Notes on a minibinder for a Crocinitomicaceae thioesterase

The target is a thioesterase from a Crocinitomicaceae bacterium, possibly one domain of the full protein. Its site combines a helical surface, an exposed strand edge and the surrounding loops.

Target sequence: MIRKVAAMVHNYVVRVRYGETDQMGRVHHAAYLHYLETARIEMLRDSGCSYARIEAEGFLLPVIDLSIQYKGAVLYDDIIEVETTLVKLERVRLSFDYRLLVDKSLVSCARVTLACVSKDTLRPSALPDFVVNAIRGHDDFGA

Starting binder, 64 residues: GPLKPAPPVSEVKGYPQIKKAFAQLEVDWRQNKVSDKEFAKRDKALFKRLLGPDAKIHATPEKF

Predicted complex (target, then binder):
């Protein structure tokens, strides 16, 4: 088995609620953003660098780029498995890839890039060390 | 220019109206009342209302 560079893969599960669907029972696009957002928030929490802590330390993570592709319909009461992978960790940016599955079938994929900004200036700032260390420590553990 | 964090998506001001607009746009598109080009334009605009005007959006919907 070829050992990949240990990419932190996180799984988040959500059941589609009625308010997330249109009159045809299909999930509307705004709900996809919510699924992506919650998935990355929980991934970072599990790594020890929650959004709440990042914000308390004086930093914010606005989204600066979204790529999303729809591969299949998602319906009311479906169970979505959101597989999240951190694919880019740079000085001021991080990027997440997402695979959304229903019944093991890919229904959507996405990439989100966030920029780290200072709360005080709202301008780009380096990701704090505790964020970088939490992410890389997770990768080191998987080696 | 200054960047702001995206609030939780469901807490964006006007989220209920944005949800309805996404849903109606998709229905209209699937019923051929809106062209693919116009759908892509409006879909991108709605994403920017949720993520902020500076977010770059690359959405590729497929009919199915």
């Amino acid at each position: 088995m070829i050992r990949k560079v240990a990419a932190m893969v996180h799984n988040y599960v959500v059941r589609v609620r009625y308010g997330e669907t249109d009159q045809m029972g299909r999930v509307h696009h705004a709900a996809y953003l919510h699924y992506l957002e919650t998935a990355r928030i929980e991934m970072l929490r599990d790594s020890g660098c929650s959004y709440a802590r990042i914000e308390a330390e004086g930093f914010l993570l606005p989204v600066i780029d979204l790529s999303i592709q729809y591969k299949g319909a998602v319906l009311y009461d479906d169970i979505i498995e959101v597989e999240t992978t951190l694919v880019k960790l740079e000085r001021v940016r991080l990027s997440f890839d997402y695979r959304l599955l229903v019944d093991k079938s890919l229904v959507s994929c996405a990439r989100v890039t966030l920029a780290c900004v200072s709360k005080d200036t709202l301008r780009p700032s380096a990701l704090p060390d505790f964020v970088v260390n939490a992410i890389r420590g997770h990768d080191d553990f998987g080696a | 220019g200054p960047l702001k964090p995206a609030p939780p998506v469901s807490e964006v001001k006007g989220y209920p109206q944005i949800k309805k607009a996404f849903a109606q746009l998709e229905v209209d598109w699937r019923q051929n009342k809106v062209s693919d080009k116009e759908f892509a334009k409006r879909d991108k605009a709605l994403f920017k209302r949720l993520l902020g005007p500076d977010a770059k959006i690359h959405a590729t919907p497929e009919k199915f």

The binder's N-terminal loop runs past target L122, L60 and E37. Its two helices cover the region around target H29, A30 and L33, and its strand pairs with target I64 to I68. All structures and binding changes here come from computer prediction, with nothing measured at the bench. Each step makes replacements in the baseline, the best binder so far.

Step 1 makes F22R+F64L, and predicted binding is sharply reduced. In the baseline, binder F22 in the first helix rests on target H29 and A30, while the terminal F64 lies along target Y70 to A73. The variant has no reliable placement, so its contacts are unknown. Putting a charge into the packed position 22 may be costly, but this pair cannot separate the two effects.

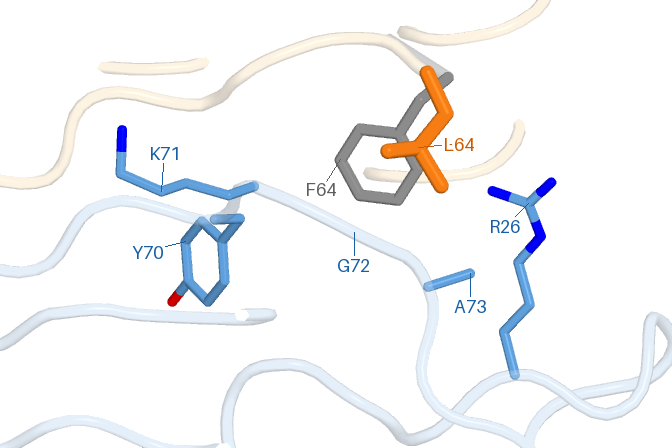
F64L beside target R26 and Y70 to A73, with the old side chain gray, the new one orange and target residues blue. Throughout, dashed lines are the polar contacts of just the one model drawn; only those that persist from model to model count as bonds in the text.

Step 2 tries F22L alone, and the modelled interaction gets weaker. Leucine still reaches target A30 but loses the contact with target H29. It keeps the hydrophobic character of the position, so the size or flat face of the phenylalanine ring probably matters. F22 stays.

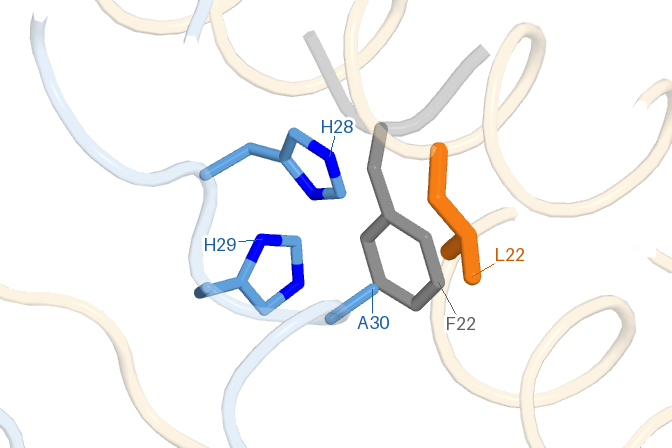
F22L with target H28, H29 and A30.

With H58S in step 3, predicted binding is reduced. Either residue at this strand position makes backbone hydrogen bonds with target L66 and I68 and touches target S67, so the local contacts do not explain the result. Farther away, binder A23 leaves target D22, and the backbone of binder F64 loses its hydrogen bond to target R26, suggesting a shift in the overall fit.

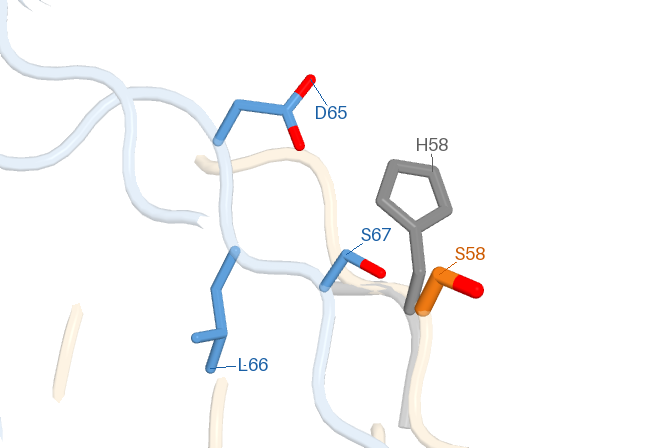
H58S alongside target D65, L66 and S67.

Step 4, F64K, leaves predicted binding essentially unchanged. Lysine gives up the packing along target Y70 to A73 and the backbone hydrogen bond to target R26, and finds no lasting partner. Binder E62, however, gains a salt bridge to target R26 and settles against target Y70 and G72, which may compensate. The baseline keeps F64.

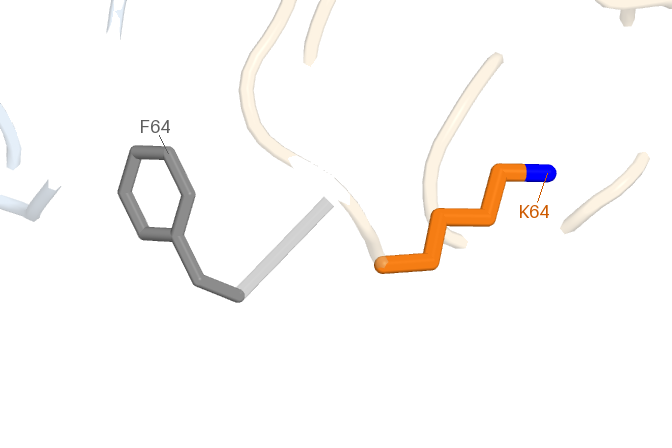
F64K, with no target residue near enough to be drawn.

Step 5 combines Y15W+L51I, and the modelled interaction gets much weaker. Binder Y15 in the first helix only grazes target H28, A30 and A31, whereas binder L51 in the second helix sits in a hydrophobic patch of target L33, V63 and L66. The variant cannot be placed with confidence. Either the bulk of tryptophan or isoleucine's branching close to the backbone could spoil the fit.

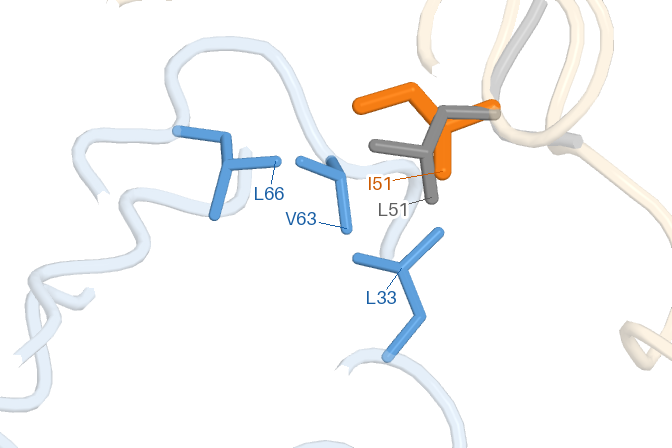
L51I with target L33, V63 and L66.

Predicted binding falls steeply with F22Y+F47D in step 6. Binder F47 in the second helix normally contacts target H29, L33 and L66, sharing H29 with binder F22. No dependable complex emerges for the variant. Aspartate would trade a large nonpolar ring for a charge that is hard to bury, a plausible cause, though the added hydroxyl at position 22 may also contribute.

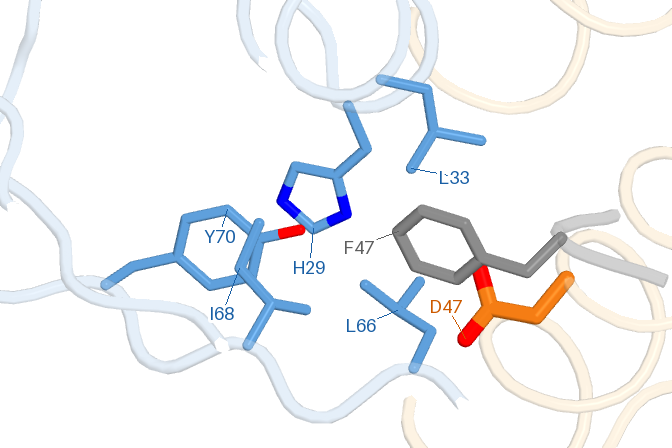
F47D among target H29, L33, L66, I68 and Y70.

Step 7 takes F64L on its own, and predicted binding is reduced. Where phenylalanine covers target Y70 to A73, leucine only brushes K71 and G72. Binder F47 and E62 gain contacts with target Y70, but binder V9 loses its backbone hydrogen bond to target E37. Since lysine is tolerated here, the difference may lie in how the rest of the binder adjusts. The larger drop in step 1 suggests that F22R adds harm of its own.

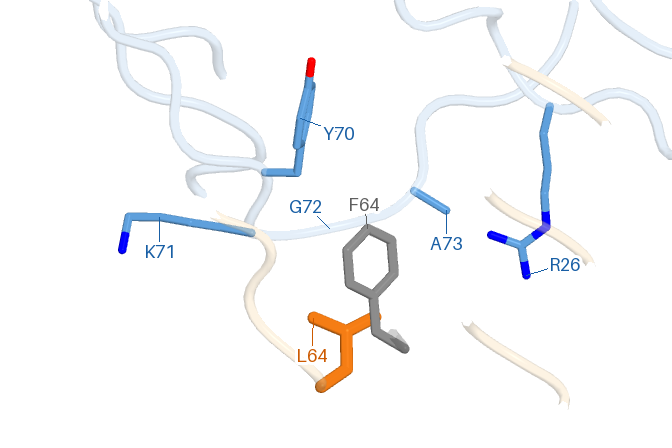
F64L near target R26, Y70, K71, G72 and A73.

In step 8, L51M+A59Y weakens the modelled interaction. Methionine meets the same target L33, V63 and L66 as leucine. On the binder strand, alanine's faint touch on target I68 becomes tyrosine packing against I68 and Y70, but neighbouring binder T60 loses its backbone hydrogen bond with target I68. The extra packing may come at the expense of strand pairing, although methionine could share the blame.

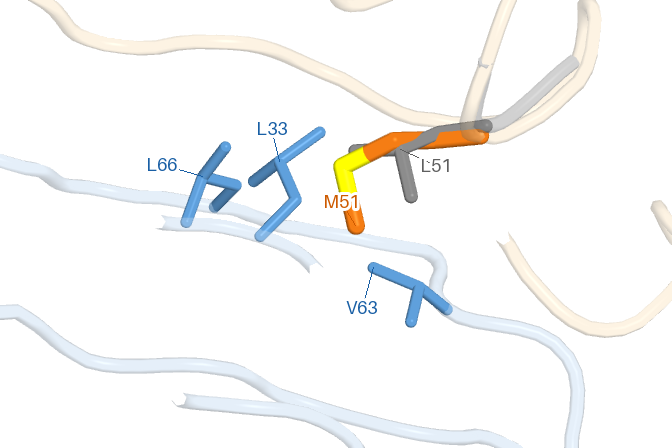
L51M with target L33, V63 and L66.

Step 9 pairs L3I+F22L, and predicted binding is reduced. In the N-terminal loop, isoleucine keeps the contact with target V117 and the backbone bond to target L122, and adds target P62 and I64. Binder L22 this time touches both target H29 and A30. F22L is already unfavourable alone, so it seems that merely reaching H29 does not substitute for the ring, and the added loop contacts do not rescue the pair.

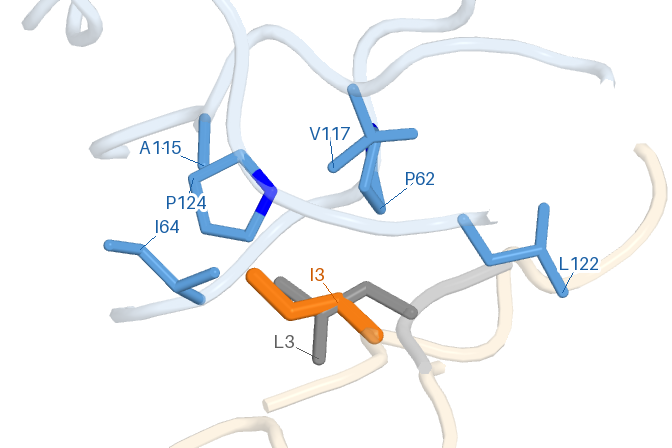
L3I among target P62, I64, V117 and L122.

The modelled interaction gets weaker with R30P+D54N in step 10. Proline removes a positive charge close to target R26 and makes no regular contact itself, while loop position 54 skims target I64 before and after. Binder E26 even gains contacts with target H28 and H29, so the contacts do not account for the loss. Proline lacks a backbone NH and may destabilize the first helix, but its effect is not isolated.

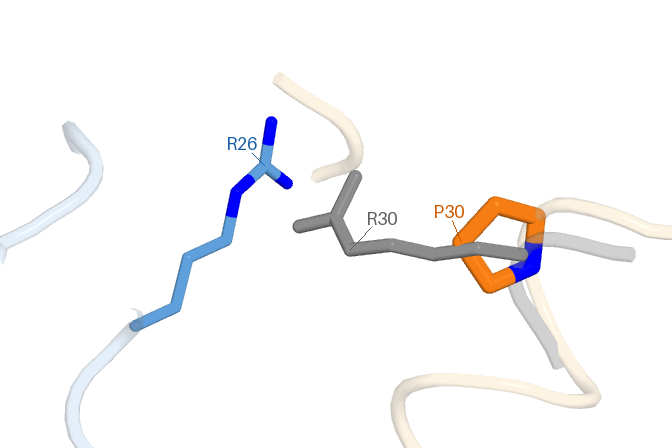
R30P beside target R26.

Step 11 makes the single replacement A55H, and predicted binding is greatly reduced. Binder A55 lies in the loop just before the strand, in marginal contact with target V63 and I64. With histidine there is no trustworthy bound arrangement. The likely reading is that a ring finds too little room where the two backbones converge. The starting design is still the baseline.

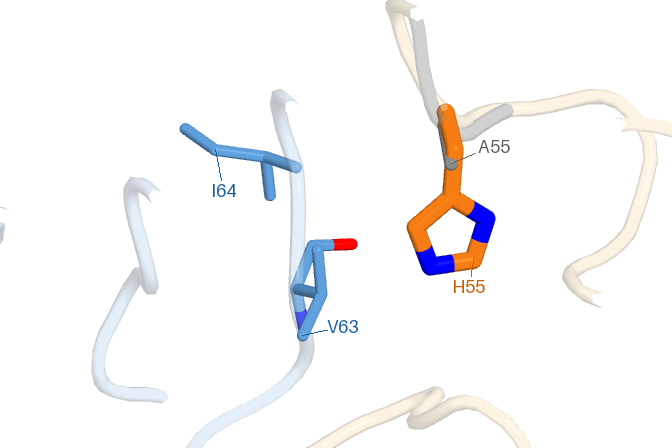
A55H next to target V63 and I64.

Step 12 makes P5F+P8L, and predicted binding is improved. In the N-terminal loop, proline 5 contacts only target L60, whereas phenylalanine spans L60, P62 and L122. Proline 8 hardly reaches target E37, whereas leucine lies against target E37 and Y51. Binder L3 loses its contact with target V117. Larger nonpolar side chains appear to cover surface that the prolines leave open, though neither can be credited alone. Both enter the baseline.

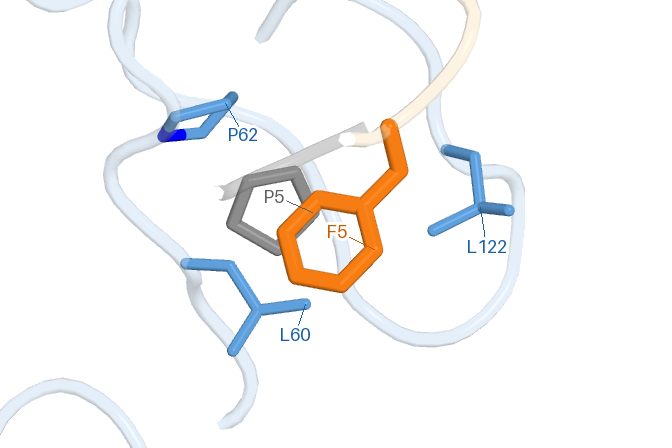
P5F with target L60, P62 and L122.

With D43H in step 13, the modelled interaction gets stronger. Aspartate in the second helix hydrogen-bonds to target H29, and histidine keeps that bond while also packing against it. A polar ring may suit this spot because it can do both. Elsewhere, binder P7 gains target Y51 and E55, and binder E26 gains target H28, while binder P2 and L3 let go of target L122. H43 is carried forward.

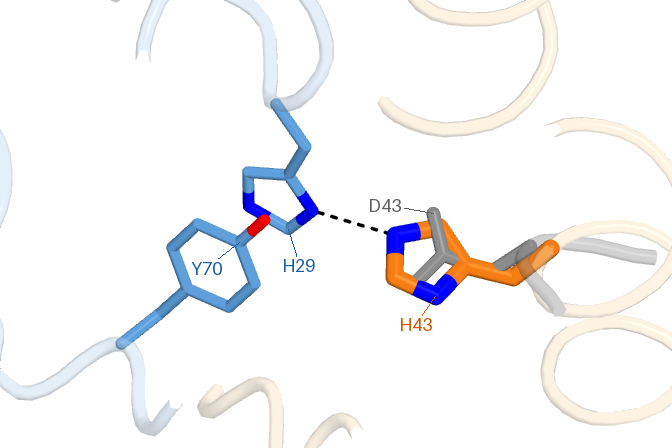
D43H with target H29 and Y70.

Step 14 tries A21E, and predicted binding stays about level. Neither side chain at this first-helix position holds a contact with the target, which fits the neutral result. The N-terminal loop swaps partners, with binder P2 and L3 returning to target L122 as binder P7 leaves target Y51 and E55. The baseline retains A21.

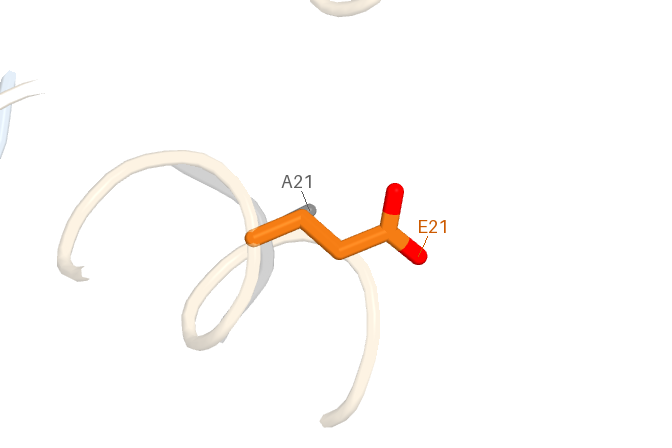
A21E, with no target residue within drawing range.

In step 15, P2K+K19A improves predicted binding. Binder P2 has no stable partner in the baseline, but lysine leans on target L122, presumably through its aliphatic stem. In the first helix, K19 lies against target H28, whereas alanine only grazes H28 and A30. Binder S10 gains backbone and side-chain hydrogen bonds to target E37, while binder P7 leaves target Y51 and E55. A better seated loop or less crowding near target H28 could explain the gain. The pair joins the baseline.

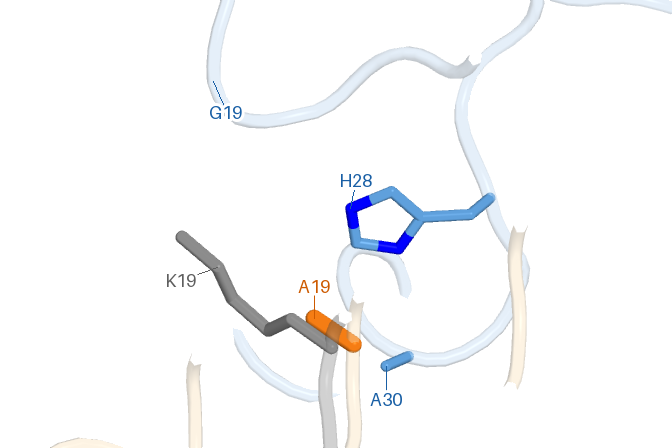
K19A near target G19, H28 and A30.

Step 16 combines L8Y+L51E, and the modelled interaction gets far weaker. Binder L8 contacts target E37 and Y51 in the baseline, and binder L51 occupies the patch of target L33, V63 and L66. The variant yields no convincing complex. Burying glutamate among those nonpolar residues is probably costly, though tyrosine might also fit poorly. Neither is kept.

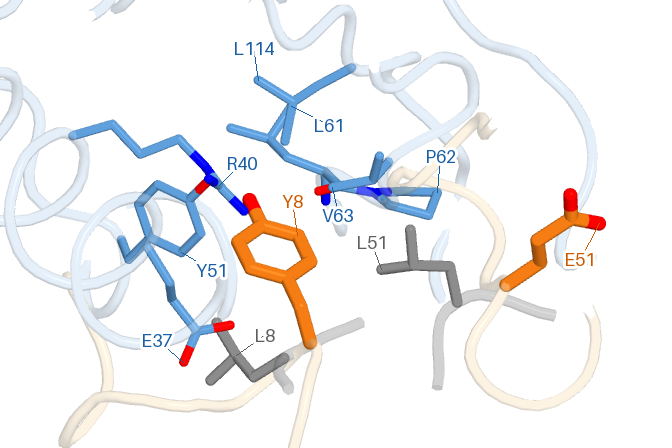
L8Y+L51E with target residues including E37, R40, Y51 and V63.

The best design overall is the baseline from step 15, carrying P2K+P5F+P8L+K19A+D43H. Its predicted binding is greatly improved over the start, and its interface is modelled with confidence.

Final binder: GKLKFAPLVSEVKGYPQIAKAFAQLEVDWRQNKVSDKEFAKRHKALFKRLLGPDAKIHATPEKF

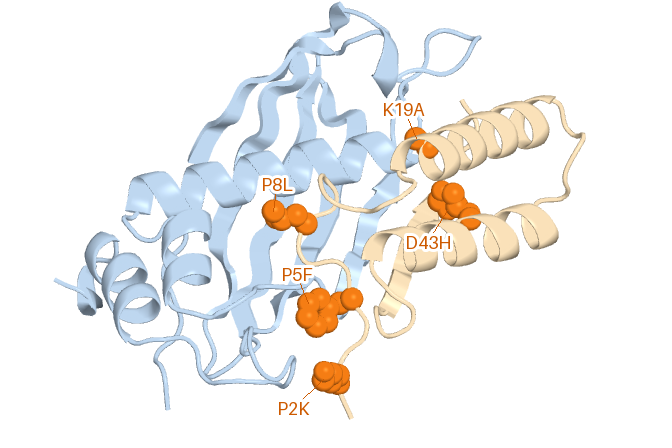
The whole final complex, with the target pale blue, the binder pale orange and the side chains that differ from the start as orange spheres.

For this target, the predictions favor a hydrophobic centre, with binder F22 on target H29 and A30, and binder F47, L50 and L51 across target A30, L33, V63 and L66. Phenylalanine is preferred to leucine at position 22. Every variant that puts a charge at 22, 47 or 51 fares much worse, though each carries a second replacement. At binder position 43, histidine is favored over aspartate as a hydrogen-bonding partner for target H29.

Along the strand edge, the favored design pairs the backbones of binder K56, H58, T60 and E62 with target I64, L66, I68 and Y70. Position 55 is best kept small and position 58 as histidine, and bulk at 59 calls for caution, as does proline in the first helix. Binder position 64 accepts phenylalanine or lysine better than leucine, and position 21 tolerates glutamate.

In the N-terminal loop, the predictions favor large nonpolar side chains, with binder F5 on target L60, P62 and L122 and binder L8 on target E37 and Y51, while binder V9 and S10 hydrogen-bond to target E37. Binder K2 with a small A19 is also favored, although the evidence for these two, as for F5 and L8, applies only to the pair.